# Mutating a minibinder against a MarR-type helix-turn-helix protein

The target was an HTH marR-type domain-containing protein from Actinomycetes, or possibly one domain of it. Its site was a mostly helical surface with adjoining loops, offering hydrophobic side chains, backbone polar groups and several charged residues.

Target sequence: MTNDSPLTPAELRVWQSLGRLVHILPRALEEDMSRTGLNMTEFAVLFLLDSAPDRRMRMSDLANAAGLTASRITRVVDGLSRHGYLRKERHSSDRRGSEAILTDRGREGLATAQPAHLASAHRRIIDHLSSADVENLADMLDRILENLSEGRGESEEV

The binder had 64 residues and met the site with two helices and the aspartate-rich loop between them.

Starting binder sequence: MSPRERVVKEFAEAWGRVNRLAAAERGDDDDDDDDDLPDDVKALKALIFFWSSISYNYYKAQEQ

This is the structural model for those sequences.
């Protein structure tokens, strides 16, 4: 079934607002992110380790998950290790290489950023909506996302 | 798969893809510092991280 009717003015407003939000919101969040003590790549590495079994990953797996080269992941891990956020553990066997292991200090570093991230979400989005607005918006976005997921023929396991 | 694990999987997919695409377009073998990335790439990475961090910590807290 094909519907090619022109958008109404209100429908166009929704469409344009979504596009502007996609463009503007990321820049606002980048500005807010710059106020923390770790850069985005450092946070990403610690975040991936926190989620890994035993909070450890082989350096090659970490590089692949973070989308970084071997040289870049090594520099990031060495910097984080010097600050005590993680440690490297070398295997005497050459089959596996080194692993990075998240320390308790690294876990605390991740936790310390959470209040600032929440404050940013509230300031940028949530504070501008009533509780009813939030519920309605969540419902509307859920319906849209469900449709987009069905169009791909995939759904998340729940 | 728990909601927390799903957040991490989605993060790795989005974050890693952006980094790999950015590197491939420039043709560089070495990664640049985050400050050297195009502004819109940096902005997109910030969005992915903010979304993932808040969601992850929400579900992590519920597991306790």

All structures and binding effects described here were computed, and none was tested by experiment. Each step mutated the incumbent, meaning the best design up to that point.

Step 1. For Y56->F, the predicted binding was about unchanged, and the starting design remained the incumbent. In the binder's second helix, Y56 lay against target F47 and S51 and hydrogen bonded to target D50. Phenylalanine kept the packing and lost the bond, while binder A12 gained contact with target A65. The hydroxyl therefore seemed dispensable.

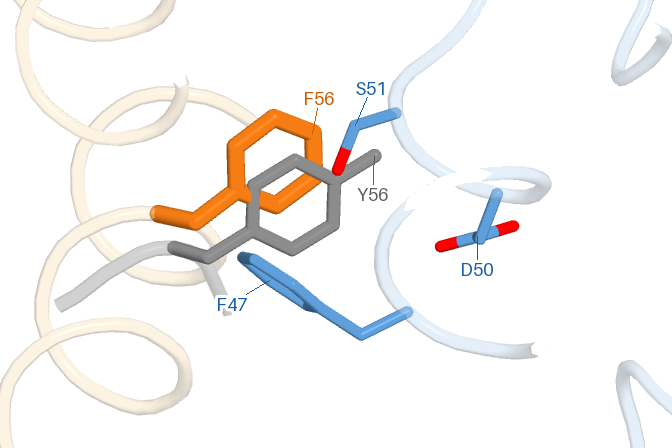
Y56->F near target F47, D50 and S51, with the old side chain in gray, the new one in orange and target residues in blue. Dashes in these pictures mark polar contacts in a single prediction; the description keeps to bonds found in a majority of the models.

Step 2. F50->Q was expected to leave binding much as it was, and was not kept. This second-helix phenylalanine rested on target L29, M33, H117 and S120. Glutamine still lay against L29 and H117, lost M33, and hydrogen bonded to S120 and the H117 backbone. Binder F49 also reached target A44. The new interactions may have offset the loss of the ring.

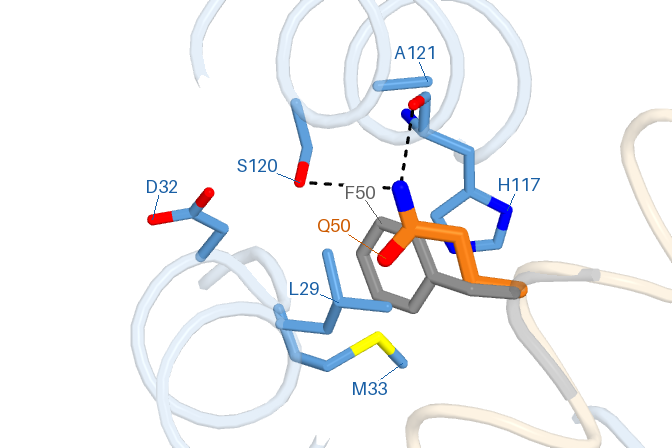
F50->Q among target L29, M33, H117 and S120.

Step 3. K45->R made the binder more potent in the prediction, and this design became the incumbent. The lysine, in the second helix, had leaned on target M40. Arginine instead hydrogen bonded to target T41, and binder F49 picked up contact with M40. The guanidinium group, with its longer reach, plausibly added a polar anchor while the methionine stayed covered.

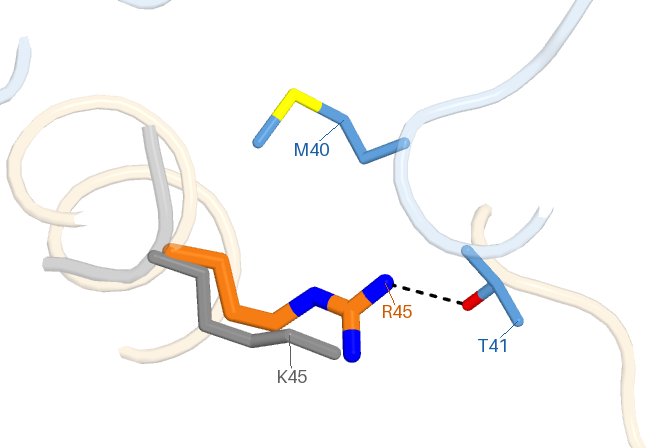
K45->R beside target M40 and T41.

Step 4. When N19->I was applied, predicted binding went down sharply, so the asparagine stayed. From the first helix, N19 hydrogen bonded to the backbone of target A66 and sat against target G67. Isoleucine retained only the G67 contact. Its side chain cannot hydrogen bond, so it probably left a backbone polar group without a partner.

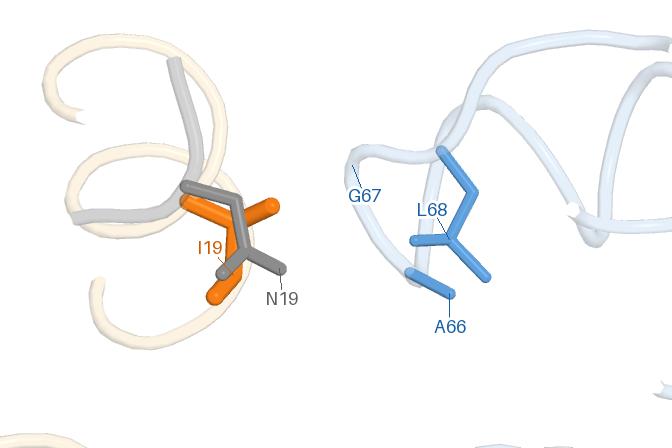
N19->I beside target A66, G67 and L68.

Step 5. For D34->V, the computed call was weaker binding, and the mutation was dropped. This loop aspartate touched target N39, hydrogen bonded to the backbone of target M40 and T41 and to the T41 side chain, and formed a salt bridge with target R72. Valine merely rested against R72. A carboxylate suits the exposed backbone amides at the start of a helix, and a new salt bridge from binder D32 to target R75 apparently could not replace that arrangement.

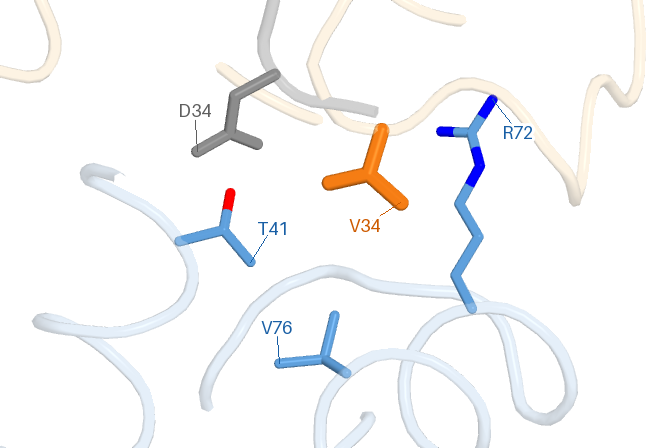
D34->V near target T41, R72 and V76, with the old binder superimposed on the new pose.

Step 6. A43->L with F50->I was expected to weaken binding, and neither was kept. Both lay in the second helix. Leucine preserved the alanine's contacts with target P26 and R27 and added E30, while isoleucine held target L29 and M33 but lost H117 and S120. Either the extra bulk at 43 or the altered packing at 50 could have been responsible.

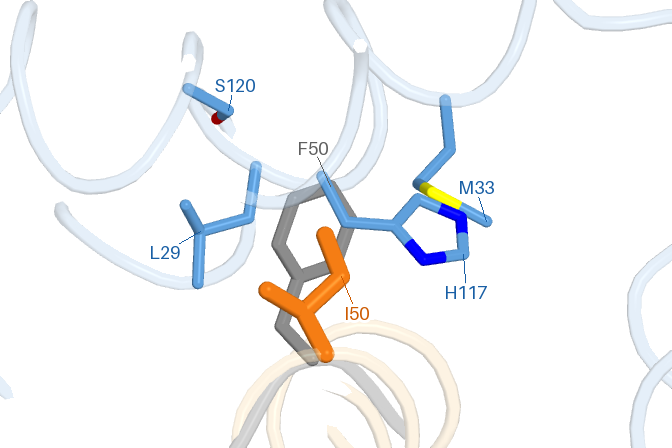
F50->I among target L29, M33, H117 and S120.

Step 7. F11->S rendered the modeled binder less potent than the incumbent and was discarded. F11 projected from the first helix onto a hydrophobic patch made of target A44, F47 and L48. Serine reached only F47, and was presumably too small and polar to cover that surface.

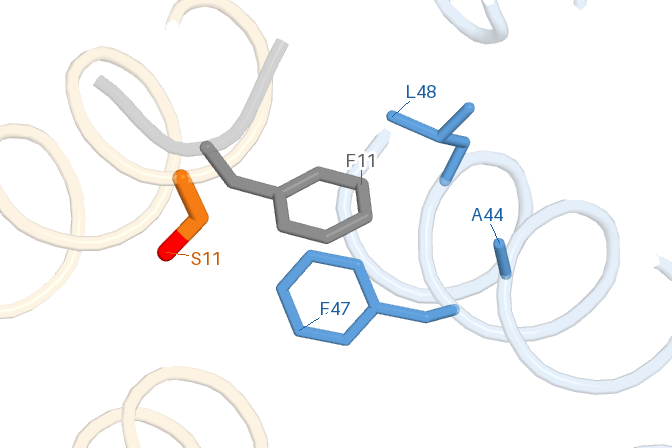
F11->S against target A44, F47 and L48.

Step 8. With D30->N, predicted binding stayed about flat, and the incumbent stood. The loop aspartate had rested on target T69, which asparagine only grazed, while binder D33 gained a salt bridge to target R72. The charge at 30 seemed to matter little, perhaps because the loop had other acidic groups available.

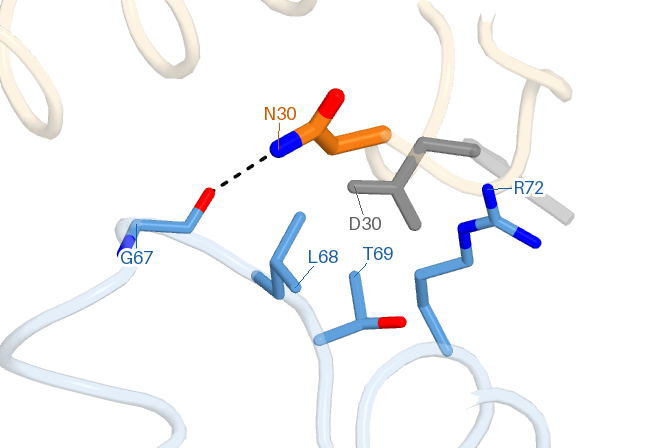
D30->N near target G67, L68, T69 and R72.

Step 9. For N19->R with K42->N, the prediction was much weaker binding, and both were dropped. Arginine gave up the bond to the target A66 backbone and the contact with G67, lying instead on target L68 with its positive charge near target R72. In the second helix, position 42 traded a faint contact with target E30 for packing on target M40. Binder F49 lost M40, and binder A12 gained target A65. The lost backbone bond echoed step 4, and repulsion may have added to it, though K42->N could not be excluded as a cause.

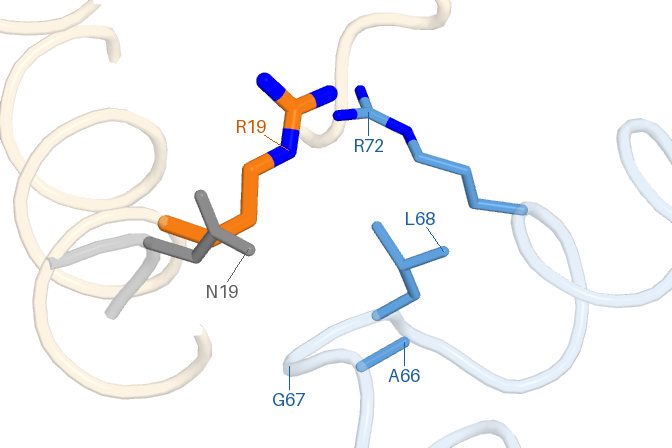
N19->R near target A66, G67, L68 and R72.

Step 10. D40->E was expected to leave binding essentially as it was, and was not adopted. Binder D40, in the second helix, formed a salt bridge with target R27. The longer glutamate lost that pairing and only brushed target H23. The bridge thus appeared to contribute little, as is common when water competes for charged groups.

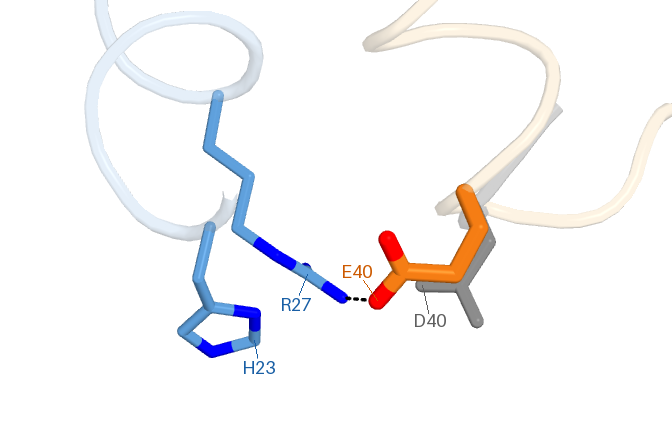
D40->E near target H23 and R27.

Step 11. D32->F left the binder about equally potent in the model, so the incumbent remained. Binder D32 had hydrogen bonded to target R72 through its own backbone, whereas phenylalanine made only glancing contact with that arginine. The ring evidently found no useful hydrophobic seat from this part of the loop.

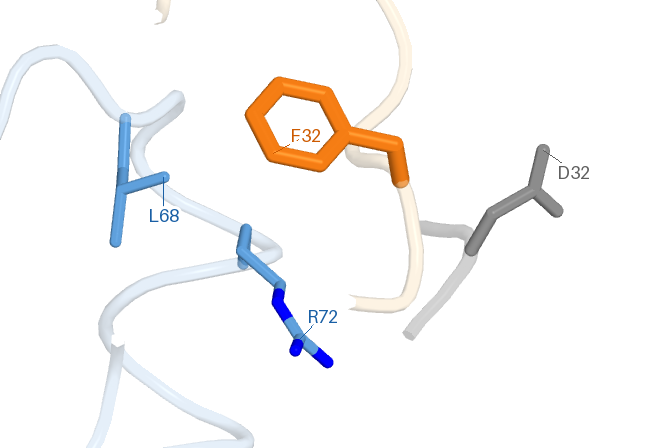
D32->F near target L68 and R72.

Step 12. When W15->V and K42->Q were applied together, predicted binding went down, and neither was retained. The first-helix tryptophan had spanned target M40, A44 and A66, but valine scarcely reached A65 and A66. Glutamine, like the lysine before it, only skimmed target E30, and it also brushed M40. Binder A46 gained contact with M40, while binder F49 lost it and binder D34 lost its bond to the M40 backbone. Removal of the broad indole looked the likelier cause, but was not tested alone.

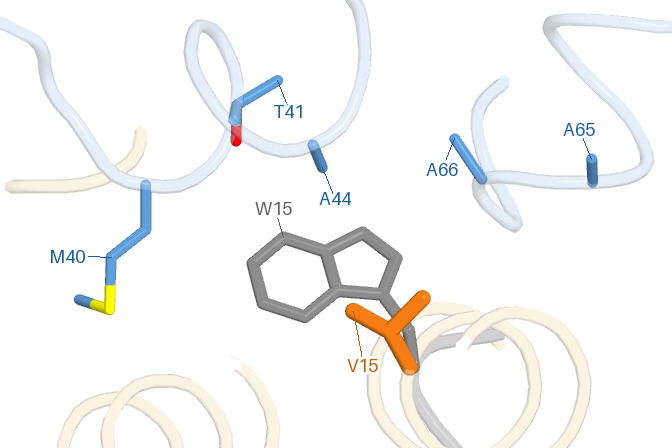
W15->V among target M40, A44, A65 and A66.

Step 13. For F49->V, the computed call was little change, and phenylalanine stayed. From the second helix it had contacted target M40, F43, F47 and H117, whereas valine contacted target M33, M40 and F43. Binder S53 came against F43 and H117 and binder A46 against M40, although binder Y56 lost a bond to the target D50 backbone. Neighboring residues seemed able to make up for the missing ring.

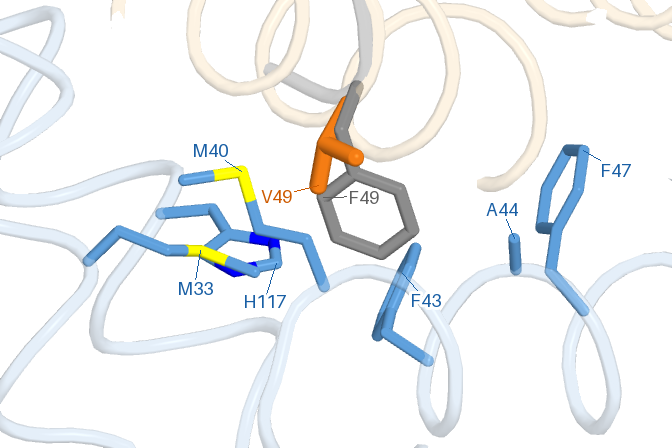
F49->V among target M33, M40, F43, F47 and H117.

Step 14. G16->A was expected to make no real difference to binding and was set aside. The first-helix glycine lay just within reach of target G67. Alanine lightly touched the target stretch from N64 to G67, suggesting room for a methyl group but little for it to bury.

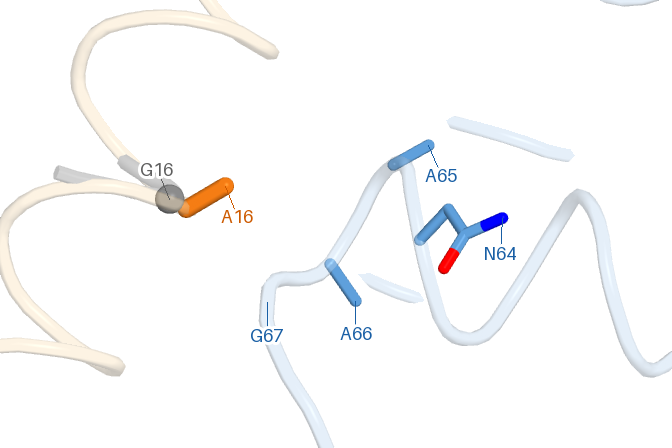
G16->A beside target N64, A65, A66 and G67.

Step 15. W15->I with D34->H rendered the binder far less potent in the prediction, and the pair was rejected. Isoleucine kept target A66 but lost M40 and A44. Histidine made no stable contact, abandoning the aspartate's network with target N39, M40, T41 and R72. Both losses probably mattered, in keeping with steps 5 and 12, although their shares could not be separated.

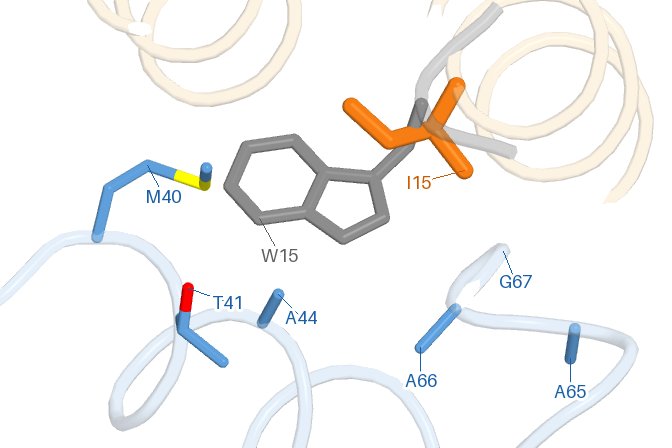
W15->I among target M40, T41, A44 and A66.

Step 16. With F50->V, predicted binding went up, giving a new incumbent. Valine kept target M33 and H117 and released L29 and S120, while binder S53 gained contact with H117. A compact residue may have let the second helix settle more comfortably. The contacts did not fully explain the gain, however, since S53 had also reached H117 in step 13 without a net benefit.

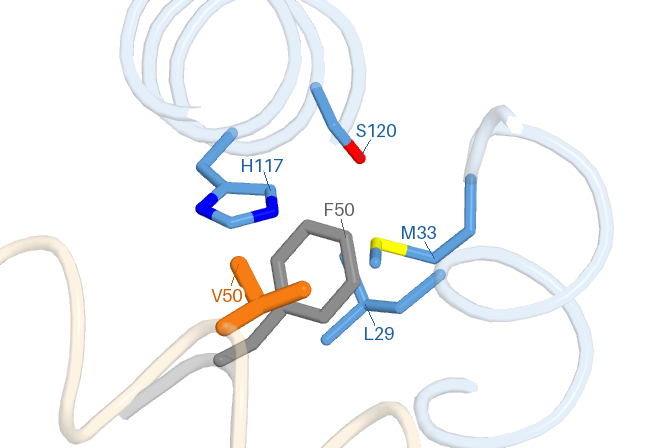
F50->V among target L29, M33, H117 and S120.

Step 17. For F11->S, now in the design carrying V50, the computed call was again weaker binding, and F11 was retained. Serine kept target F47 but lost A44 and L48. Binder D34 also lost its contact with target N39 and its bonds to the M40 and T41 backbone, hinting that the ring helped steady the wider interface. New packing of binder A46 on target M40 and binder Y56 on target D50 did not appear to compensate.

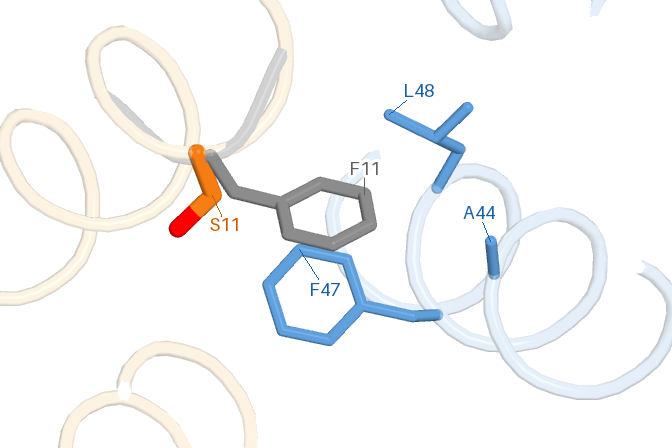
F11->S facing target A44, F47 and L48.

Step 18. D32->L with S52->A was expected to improve binding, and both were carried forward. In the incumbent, binder D32 only grazed target R72, whereas leucine hydrogen bonded to it through the backbone. In the second helix, alanine lay against target F47 as serine had, and binder Y56 lost its hydrogen bond to target D50. Alanine favors helices and suits an aromatic neighbor, and leucine may have shifted the loop, but neither could be credited alone.

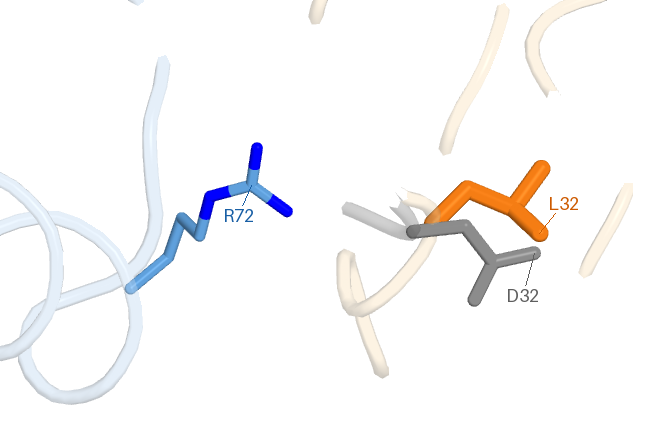
D32->L beside target R72.

The best design overall carried D32->L, K45->R, F50->V and S52->A. It was predicted to bind far better than the starting design, and its interface was modeled with confidence.

Final binder sequence: MSPRERVVKEFAEAWGRVNRLAAAERGDDDDLDDDDLPDDVKALRALIFVWASISYNYYKAQEQ

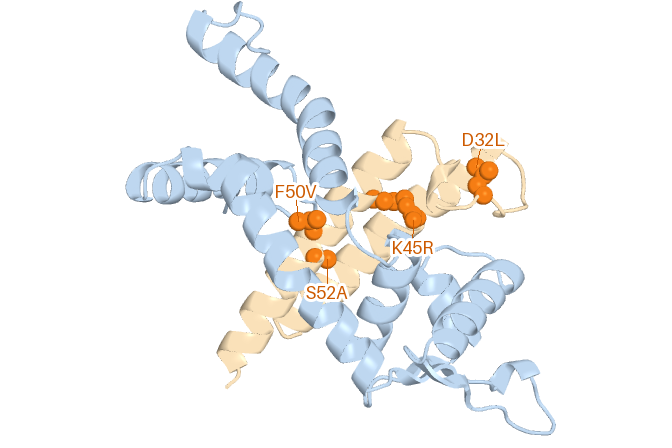
The whole final complex, with the target in pale blue, the binder in pale orange and the side chains that differ from the start as orange spheres.

The predictions favored a binder that combined precise polar anchors with hydrophobic cover. The anchors were binder N19 on the target A66 backbone, binder D34 among target M40, T41 and R72, and binder R45 on target T41. In the first helix, they favored a large aromatic residue at 11 over target A44, F47 and L48, and probably another at 15 over target M40, A44 and A66, although W15 was only changed in pairs.

The second helix needed less bulk. Valine was preferred at binder position 50, against target M33 and H117, and was tolerated at 49. Alanine at 52 was favored together with leucine at loop position 32. The binder's Y56 hydroxyl, D30 charge and D40 salt bridge appeared optional. The changes to avoid, by these predictions, were shrinking the first-helix aromatics and replacing the short polar side chains at 19 and 34 with ones that could not keep their hydrogen bonds to the target backbone.